# Mutating a minibinder against a phage XkdN-like protein

The target is a phage XkdN-like protein from Bacillota.

Target sequence: MIEKLKLKVPIDINGETVNEIPYDFDVLTAKDKINVGKKFKAAGFTGSVQELDPDYHLFIFAEAVIKADKNITEQDVMRMSMKDTITASSLVRNYFFLDSEEFYRTITSEEESPK

Starting minibinder: MERLREEFMRKLERMSPREREVFRMAGSYLVRNGPGESTFEELYQAARERRDPILEKAARDAEEFVRAVERIRRAAQ

Predicted starting complex, target first:
Amino acid sequence: MIEKLKLKVPIDINGETVNEIPYDFDVLTAKDKINVGKKFKAAGFTGSVQELDPDYHLFIFAEAVIKADKNITEQDVMRMSMKDTITASSLVRNYFFLDSEEFYRTITSEEESPK
Amino acid sequence: MERLREEFMRKLERMSPREREVFRMAGSYLVRNGPGESTFEELYQAARERRDPILEKAARDAEEFVRAVERIRRAAQ
């Protein structure tokens, strides 16, 4: 489902000033994750465990934006203010990461981890 | 397990909002990749690379919890 991030600091996209950016996490695939990981490494981010890096989360957000609107580029997303990039990274974490109660339930389950 | 749950919740309550967020990320990583020596070390490596004591603590707290669960399960067998 396409959602909107309301920007605290408007940006220019394709000659227009916008105060919101569309994104869609539901359409991201495993192939998209792999491709984002490659883009992230190519941009010079070589640390271990990409999933913990807020900058990686921003790259994931940018892919979700591009999936929602093909006319928006990764460079457009990277022009967002620091305030808005913090929010964007948090949206990714909230969508993809378990909360601590889910972690507790998963570890304390009597079943072994999926094989 | 009831005492373990109380201890777990007590630790969460003492964490700052940022510490809880980092703990949440570490826990998610462990669940998705399987908790064990290699995944614990990957979290410690990431914390060292980033010079991030909050991530290091999150990894230690998560490992301590996983191993406490393992000890309880072994004692019940």

All structures here are computed, so every effect on binding is a prediction rather than a measurement.

## Met9→Lys, Leu55→Phe and Ala62→Trp

This candidate is a far poorer predicted binder than the starting design, which is kept. It cannot be placed reliably on the target, so its new contacts are unknown. In the original helix 4, Leu55 rests against target Leu52 and Ala62 grazes target Phe103; in helix 1, Met9 just reaches target Glu101. The two larger rings may crowd the interface.

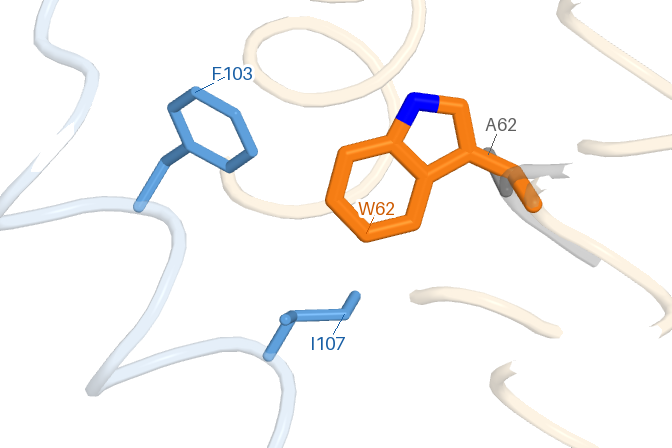
Ala62→Trp beside target Phe103 and Ile107, with the old side chain gray, the new one orange and target residues blue. Here and below, any dashes link polar atoms that lie close in one sampled model; the text goes by what most predictions agree on, which may be fewer bonds.

## Arg5→Leu and Tyr29→Glu

Together these mutations give a much poorer predicted binder, with no dependable bound model. Arg5 in helix 1 normally forms a salt bridge with target Glu101 and lies against target Tyr104, while Tyr29 in helix 2 covers target Val49. Leucine cannot pair with a charge, and glutamate is an unfavorable neighbor for valine, so either could contribute.

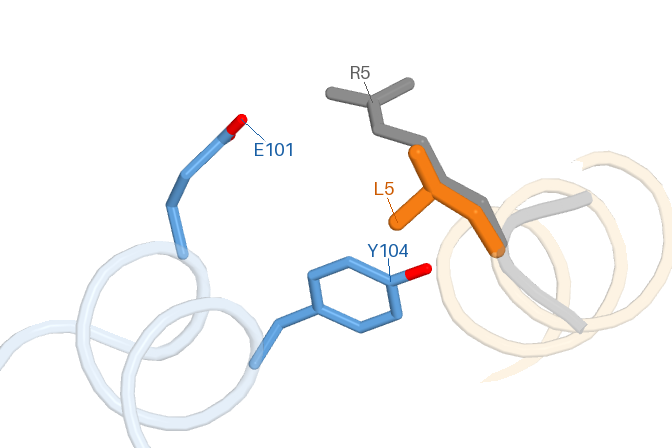
Arg5→Leu, overlaid on the earlier pose, with target Glu101 and Tyr104.

## Ser28→Thr and Phe65→Leu

The result is a comparable predicted binder, and the starting design stays. In helix 2, threonine retains serine's hydroxyl, its contact with target Phe97 and its hydrogen bond to the target Leu98 backbone. In helix 4, Leu65 still meets target Phe103, Tyr104 and Ile107, but not Thr108. Binder Ala62 gains contact with target Phe103 as Phe8 loses it, and binder Val69 leaves target Ile107. Both conservative substitutions appear tolerated.

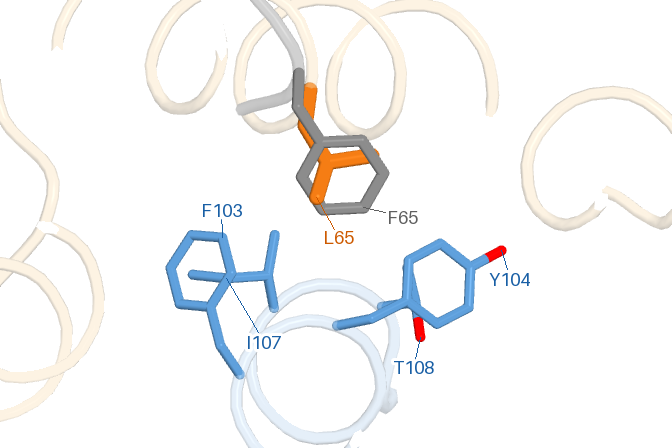
Phe65→Leu with target Phe103, Tyr104, Ile107 and Thr108.

## Ser28→Gly, Glu49→Asp and Leu55→His

A far poorer predicted binder results, and its position on the target is uncertain. Glycine removes the side chain lying beside target Phe97 and may loosen helix 2. In helix 3, aspartate may be too short for Glu49's hydrogen bonds to target Ser48, while His55 offers target Leu52 a more polar partner than leucine.

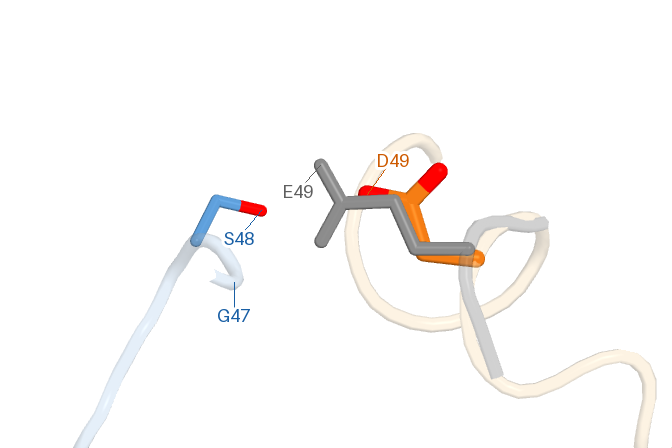
Glu49→Asp, superimposed on the earlier pose, near target Gly47 and Ser48.

## Met25→Trp, Arg32→Tyr and Pro35→Ala

This combination is a poorer predicted binder. In helix 2, Trp25 keeps methionine's contacts with target Arg93 and Phe97 and extends to Leu52 and Pro54. Tyr32 preserves the hydrogen bond to the target Phe96 backbone but shifts its packing from Phe97 to Leu98. In the following binder loop, Ala35 lacks proline's glancing contact with target Ile107. These contacts do not clearly explain the decline.

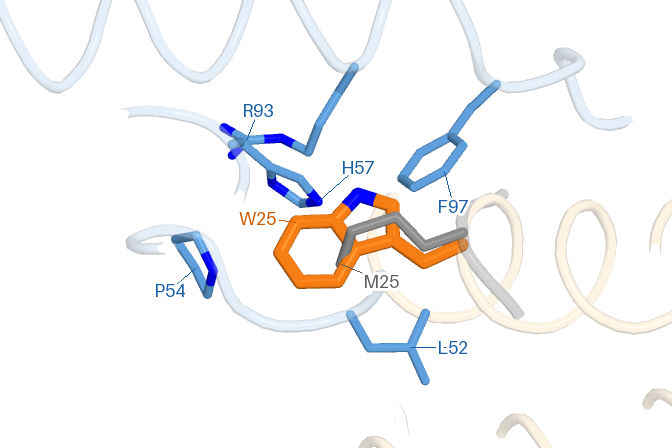
Met25→Trp among target Leu52, Pro54, His57, Arg93 and Phe97.

## Gly27→Met and Gln45→Ser

With this pair the design becomes a much poorer predicted binder and has no reliable pose. Both original residues make only faint contact: Gly27 in helix 2 with target Phe103, and Gln45 in helix 3 with target Ser48. With so little to lose, one plausible cause is that methionine does not fit where glycine sits.

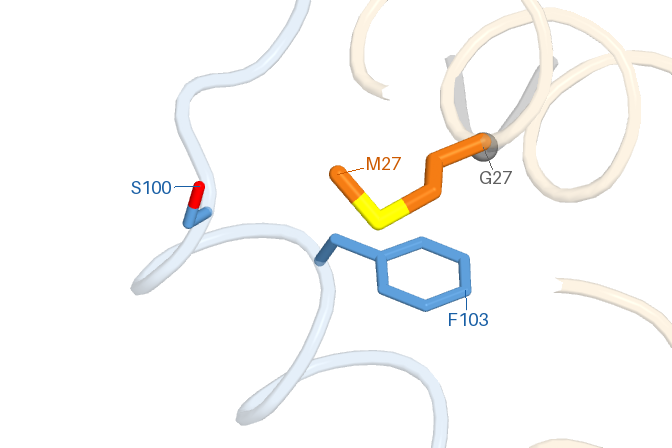
Gly27→Met next to target Ser100 and Phe103.

## Phe8→Leu, Ser28→Asn and Glu49→Gln

The candidate is a far poorer predicted binder, too uncertain in placement to show new contacts. Phe8 in helix 1 originally spans target Ser100, Phe103 and Tyr104, a surface leucine may cover less well. Asn28 may fit awkwardly by the target Leu98 backbone, and neutral Gln49 may accept weaker hydrogen bonds from target Ser48.

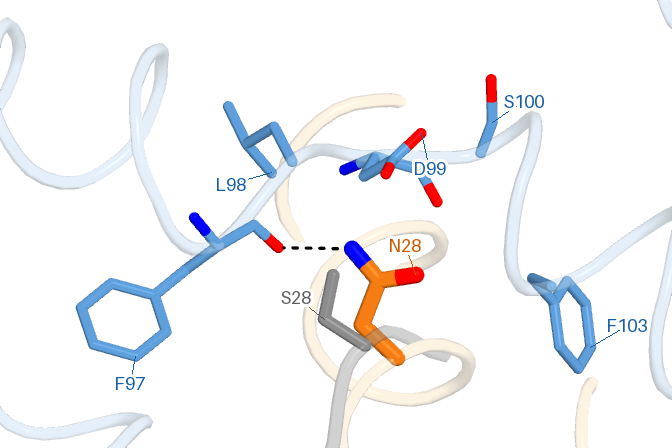
Ser28→Asn with target Phe97, Leu98, Asp99, Ser100 and Phe103.

## Met1→Gln, Leu4→Asp and Arg32→Pro

These mutations yield a much poorer predicted binder without a trustworthy complex. Near the binder's N terminus, Met1 and Leu4 only skim target Tyr104, with Leu4 also near Thr108. Arg32 does more, hydrogen bonding to the target Phe96 backbone and lying on Phe97. Proline cannot donate that bond and probably distorts helix 2, though its effect is not isolated.

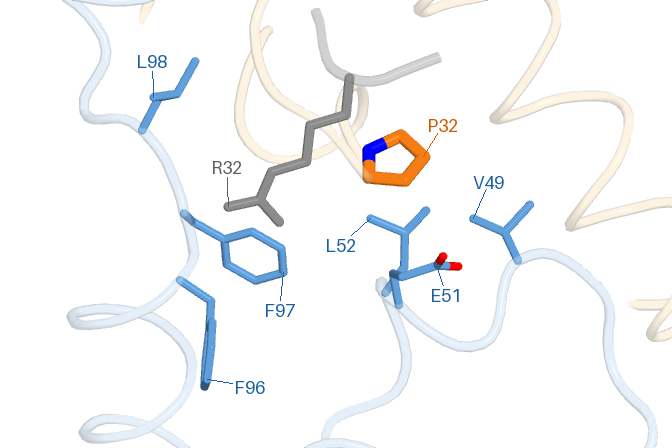
Arg32→Pro, laid onto the earlier pose, near target Phe96, Phe97 and Leu98.

## Phe8→Ser, Tyr29→Leu and Arg73→Met

The outcome is a far poorer predicted binder with no settled pose. Serine gives up the ring that covers target Phe103 and Tyr104, and Leu29 may not reach target Val49. In helix 4, methionine cannot replace Arg73's hydrogen bonds to the target backbone at Ile107, Thr108 and Ser109.

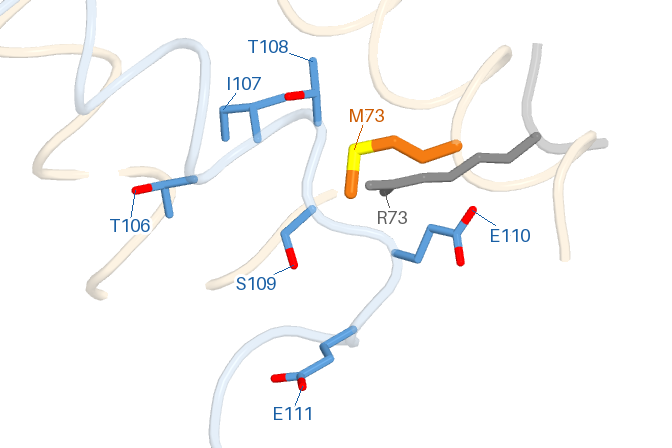
Arg73→Met, overlaid on the earlier pose, beside target Ile107, Thr108 and Ser109.

## Met25→Leu and Phe65→Leu

This candidate is a better predicted binder and becomes the best design so far, carrying both mutations forward. Leu25 retains contact with target Arg93 and Phe97 and adds Leu52 and His57, suggesting that a compact, branched side chain suits this site. Leu65 holds target Phe103 and Tyr104 but lets go of Ile107 and Thr108 in this model.

Binder Ala62 again replaces Phe8 against target Phe103. Binder Arg24 loses its hydrogen bond to target Asn94, and binder Arg32 now sits near another positive charge, target Lys33. Since Phe65→Leu makes little difference alongside Ser28→Thr, Leu25 is the likelier source of the gain, although it is not tested alone.

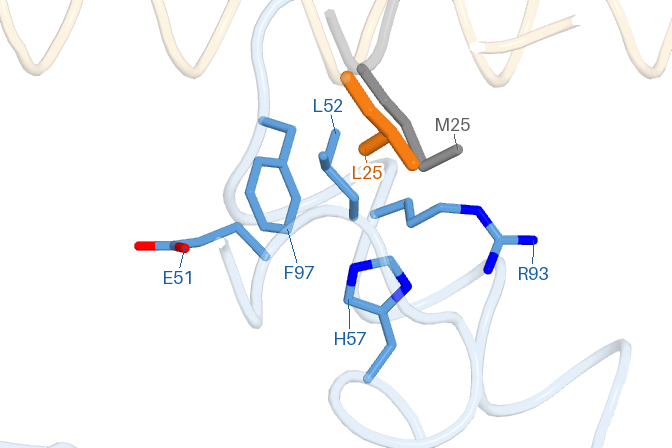
Met25→Leu among target Glu51, Leu52, His57, Arg93 and Phe97.

## Arg32→Glu, Pro35→Tyr and Arg73→Lys

A better predicted binder emerges, and all three mutations join the best design so far. Glu32 turns the like-charge encounter with target Lys33 into a salt bridge. Tyr35 lays its ring against target Ile107, where proline has no steady contact. Lys73 keeps the hydrogen bond to the target Ile107 backbone, loses the one to Ser109 and rests on Thr108. Binder Arg24 also regains its bond to target Asn94. Charge pairing and added nonpolar contact may both help, but their shares cannot be separated.

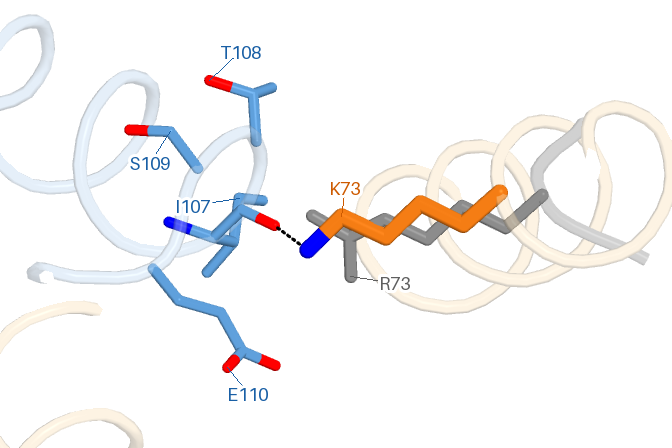
Arg73→Lys with target Ile107, Thr108, Ser109 and Glu110.

## Leu25→Met, Val31→Leu and Tyr35→Glu

Compared with the best design so far, this is a far poorer predicted binder. Met25 meets the same target residues as leucine: Leu52, Arg93 and Phe97. In helix 2, Leu31 keeps target Phe103 and Thr106 but loses Leu98, and Glu35 scarcely reaches target Ile107. Binder Arg24 loses its bond to the target Leu98 backbone and draws away from target Arg93. Thinner nonpolar packing may account for the drop.

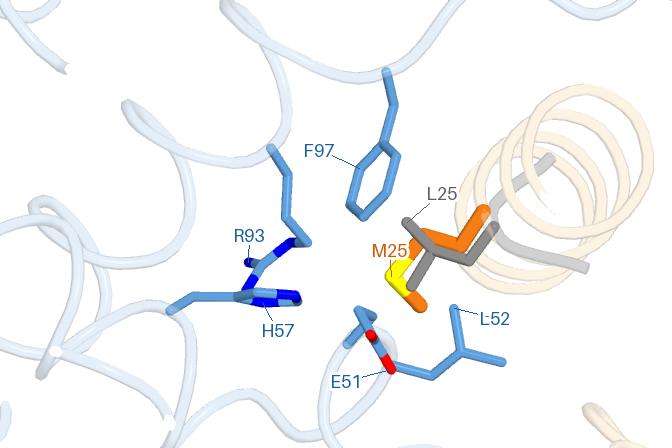
Leu25→Met beside target Glu51, Leu52, His57, Arg93 and Phe97.

## Met1→Asn, Leu25→Asn and Leu55→Gln

These three amides make a much poorer predicted binder, with no credible pose. Each replaces a nonpolar contact in the best design so far: Met1 with target Thr108, Leu25 with target Leu52, Arg93 and Phe97, and Leu55 with target Leu52. Burying polar groups is costly, so the patch around Leu52 probably suffers.

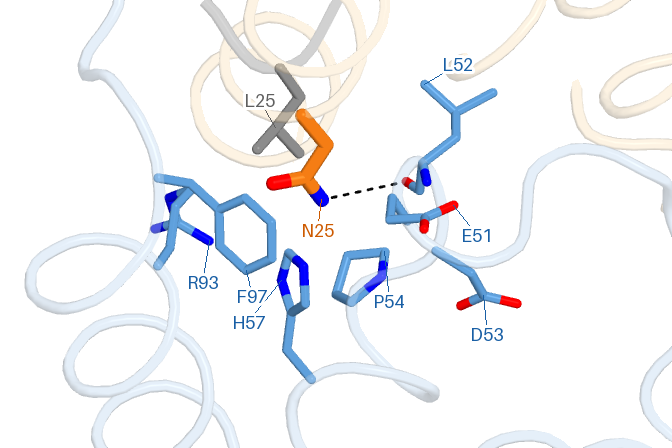
Leu25→Asn with target residues including Leu52, His57, Arg93 and Phe97.

## Glu49→Tyr, Ala62→Ser and Leu65→Glu

Here the design is a far poorer predicted binder. Tyr49 trades the hydrogen bonds to target Ser48 for contact with Gly47. Ser62 only brushes target Phe103, against which alanine packs, and Glu65 loses that ring while staying beside target Tyr104 and Ile107. Lost hydrogen bonds and a charge on a nonpolar surface are both plausible costs.

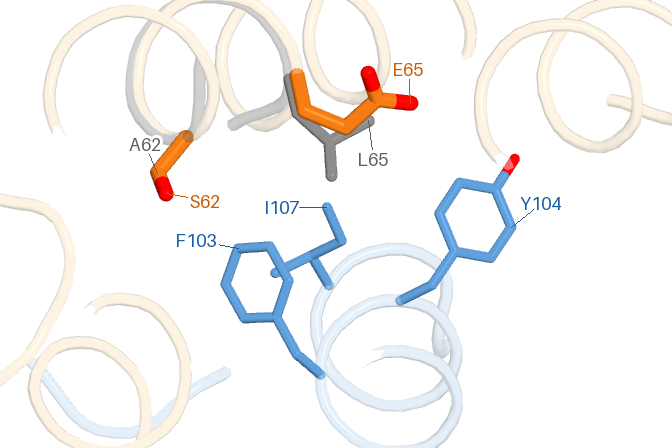
Leu65→Glu and Ala62→Ser with target Phe103, Tyr104 and Ile107.

## Arg5→Asn, Tyr29→Leu and Ala46→Asn

This set produces a much poorer predicted binder whose placement is unresolved. In the best design so far, Arg5 lies along target Tyr104, Tyr29 covers target Val49 and Glu51, and Ala46 in helix 3 sits against target Ser48 and Val49. Shortening the first two may leave gaps, while enlarging the third may crowd the target loop.

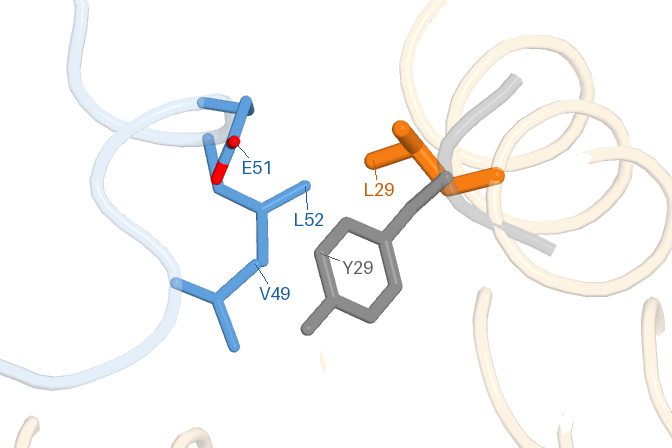
Tyr29→Leu, superimposed on the earlier pose, with target Val49, Glu51 and Leu52.

## Leu25→Met, Arg50→Asn and Val66→His

The candidate comes out a far poorer predicted binder and lacks a reliable bound model. Asparagine is probably too short to reproduce the hydrogen bonds from Arg50, in helix 3, to the target backbone at Ser48 and Val49. His66 adds polar bulk where valine in helix 4 lightly meets target Phe103 and Ile107, and Met25 gives up the branched shape beside target Phe97.

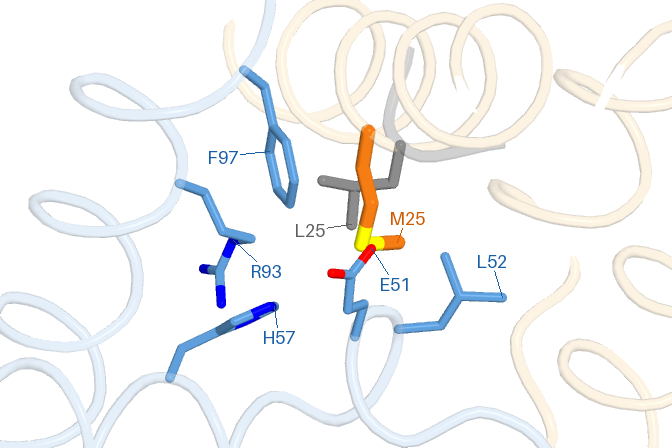
Leu25→Met near target Glu51, Leu52, His57, Arg93 and Phe97.

## Leu12→Lys and Phe23→Leu

A much poorer predicted binder follows from this pair. Leu12 in helix 1 and Phe23 in helix 2 both press against target Ser100, and Phe23 also meets target Phe103. Their replacements merely graze Ser100, and Lys12 makes no salt bridge with nearby target Glu101. Binder Arg24 now touches target Leu98 without bonding to its backbone. The loss of packing around Ser100 is a likely cause.

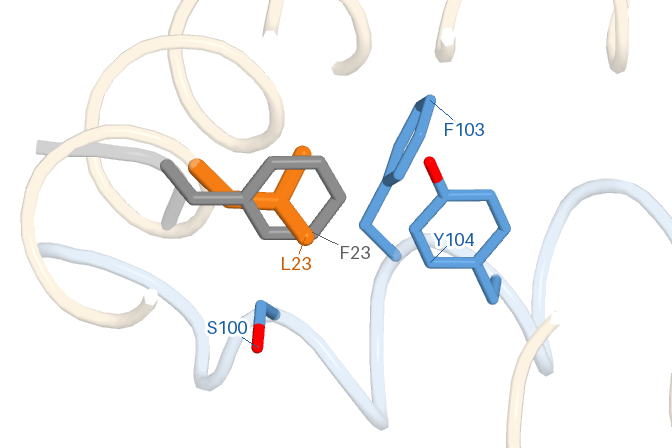
Phe23→Leu with target Ser100, Phe103 and Tyr104.

## Glu21→Tyr, Phe23→Val and Leu65→Trp

These mutations give a far poorer predicted binder. In helix 2, Tyr21 touches target Arg93 but cannot keep the salt bridge, and Val23 falls short of target Phe103. Trp65 also loses Phe103 while gaining target Thr108. Binder Arg5 and Phe8 part from target Tyr104 and Ser100 respectively, perhaps displaced by the larger ring. New contacts from binder Leu12, Tyr35 and Arg50 evidently do not compensate.

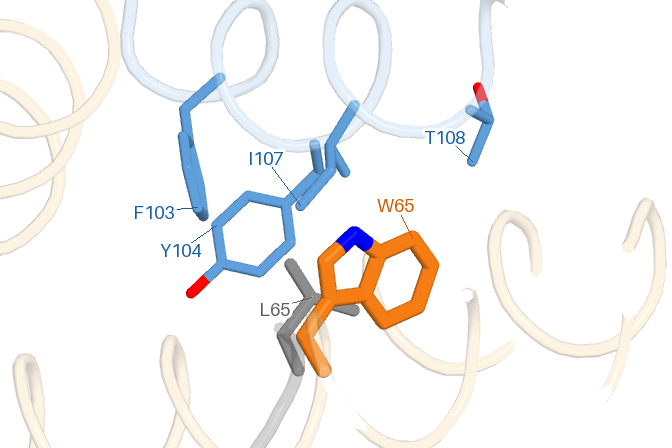
Leu65→Trp beside target Phe103, Tyr104, Ile107 and Thr108.

## Glu21→Asp and Tyr35→Met

This candidate is a poorer predicted binder, so neither mutation is kept. Asp21 still forms the salt bridge with target Arg93, and Met35 still lies against target Ile107. Binder Arg24 no longer packs against Arg93, but otherwise the contacts offer little explanation.

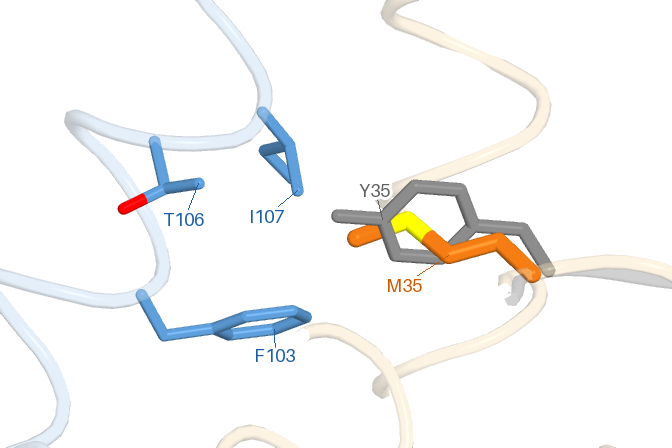
Tyr35→Met with target Phe103, Thr106 and Ile107.

## Met25→Leu, Arg32→Glu, Pro35→Tyr, Phe65→Leu and Arg73→Lys together

The best design overall carries these five mutations. It is a far better predicted binder than the starting design, and its interface is modeled with confidence.

Final sequence: MERLREEFMRKLERMSPREREVFRLAGSYLVENGYGESTFEELYQAARERRDPILEKAARDAEELVRAVERIKRAAQ

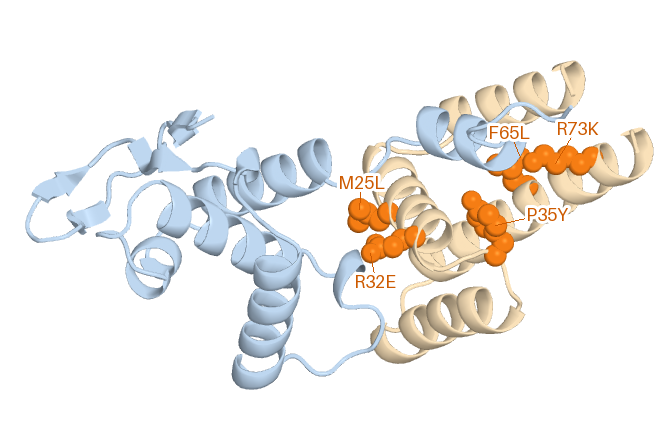
The whole final complex, with the target pale blue, the binder pale orange and side chains that differ from the start as orange spheres.

## What the predictions favor for this target

Because the mutations come in groups, preferences at single positions are inferences. Binder helix 2 carries the center of the modeled interface. The predictions favor leucine at 25 between target Leu52 and Phe97, aromatic rings at 23 and 29 against target Phe103 and Val49 respectively, and valine at 31 by target Leu98. A small hydroxyl side chain at 28 and arginine at 24 hydrogen bond to the target backbone. Glutamates at 21 and 32 pair with target Arg93 and Lys33.

Along the target stretch from Ser100 to Thr108, the favored binder surface is mostly nonpolar: Phe8, Leu12, Tyr35, a small Ala62, Leu65 and Val69, flanked by the long basic side chains of Arg5 and Lys73. At the target's Ser48 and Val49 loop, the models favor a small residue at binder position 46 and the long hydrogen-bonding Glu49 and Arg50, with binder Leu55 covering target Leu52 nearby.

The predictions argue against polar or charged replacements at binder positions 12, 25, 55 and 65, shrinking the rings at 8, 23 and 29, adding bulk at 27, 46 and 62, and placing proline or a positive charge at 32.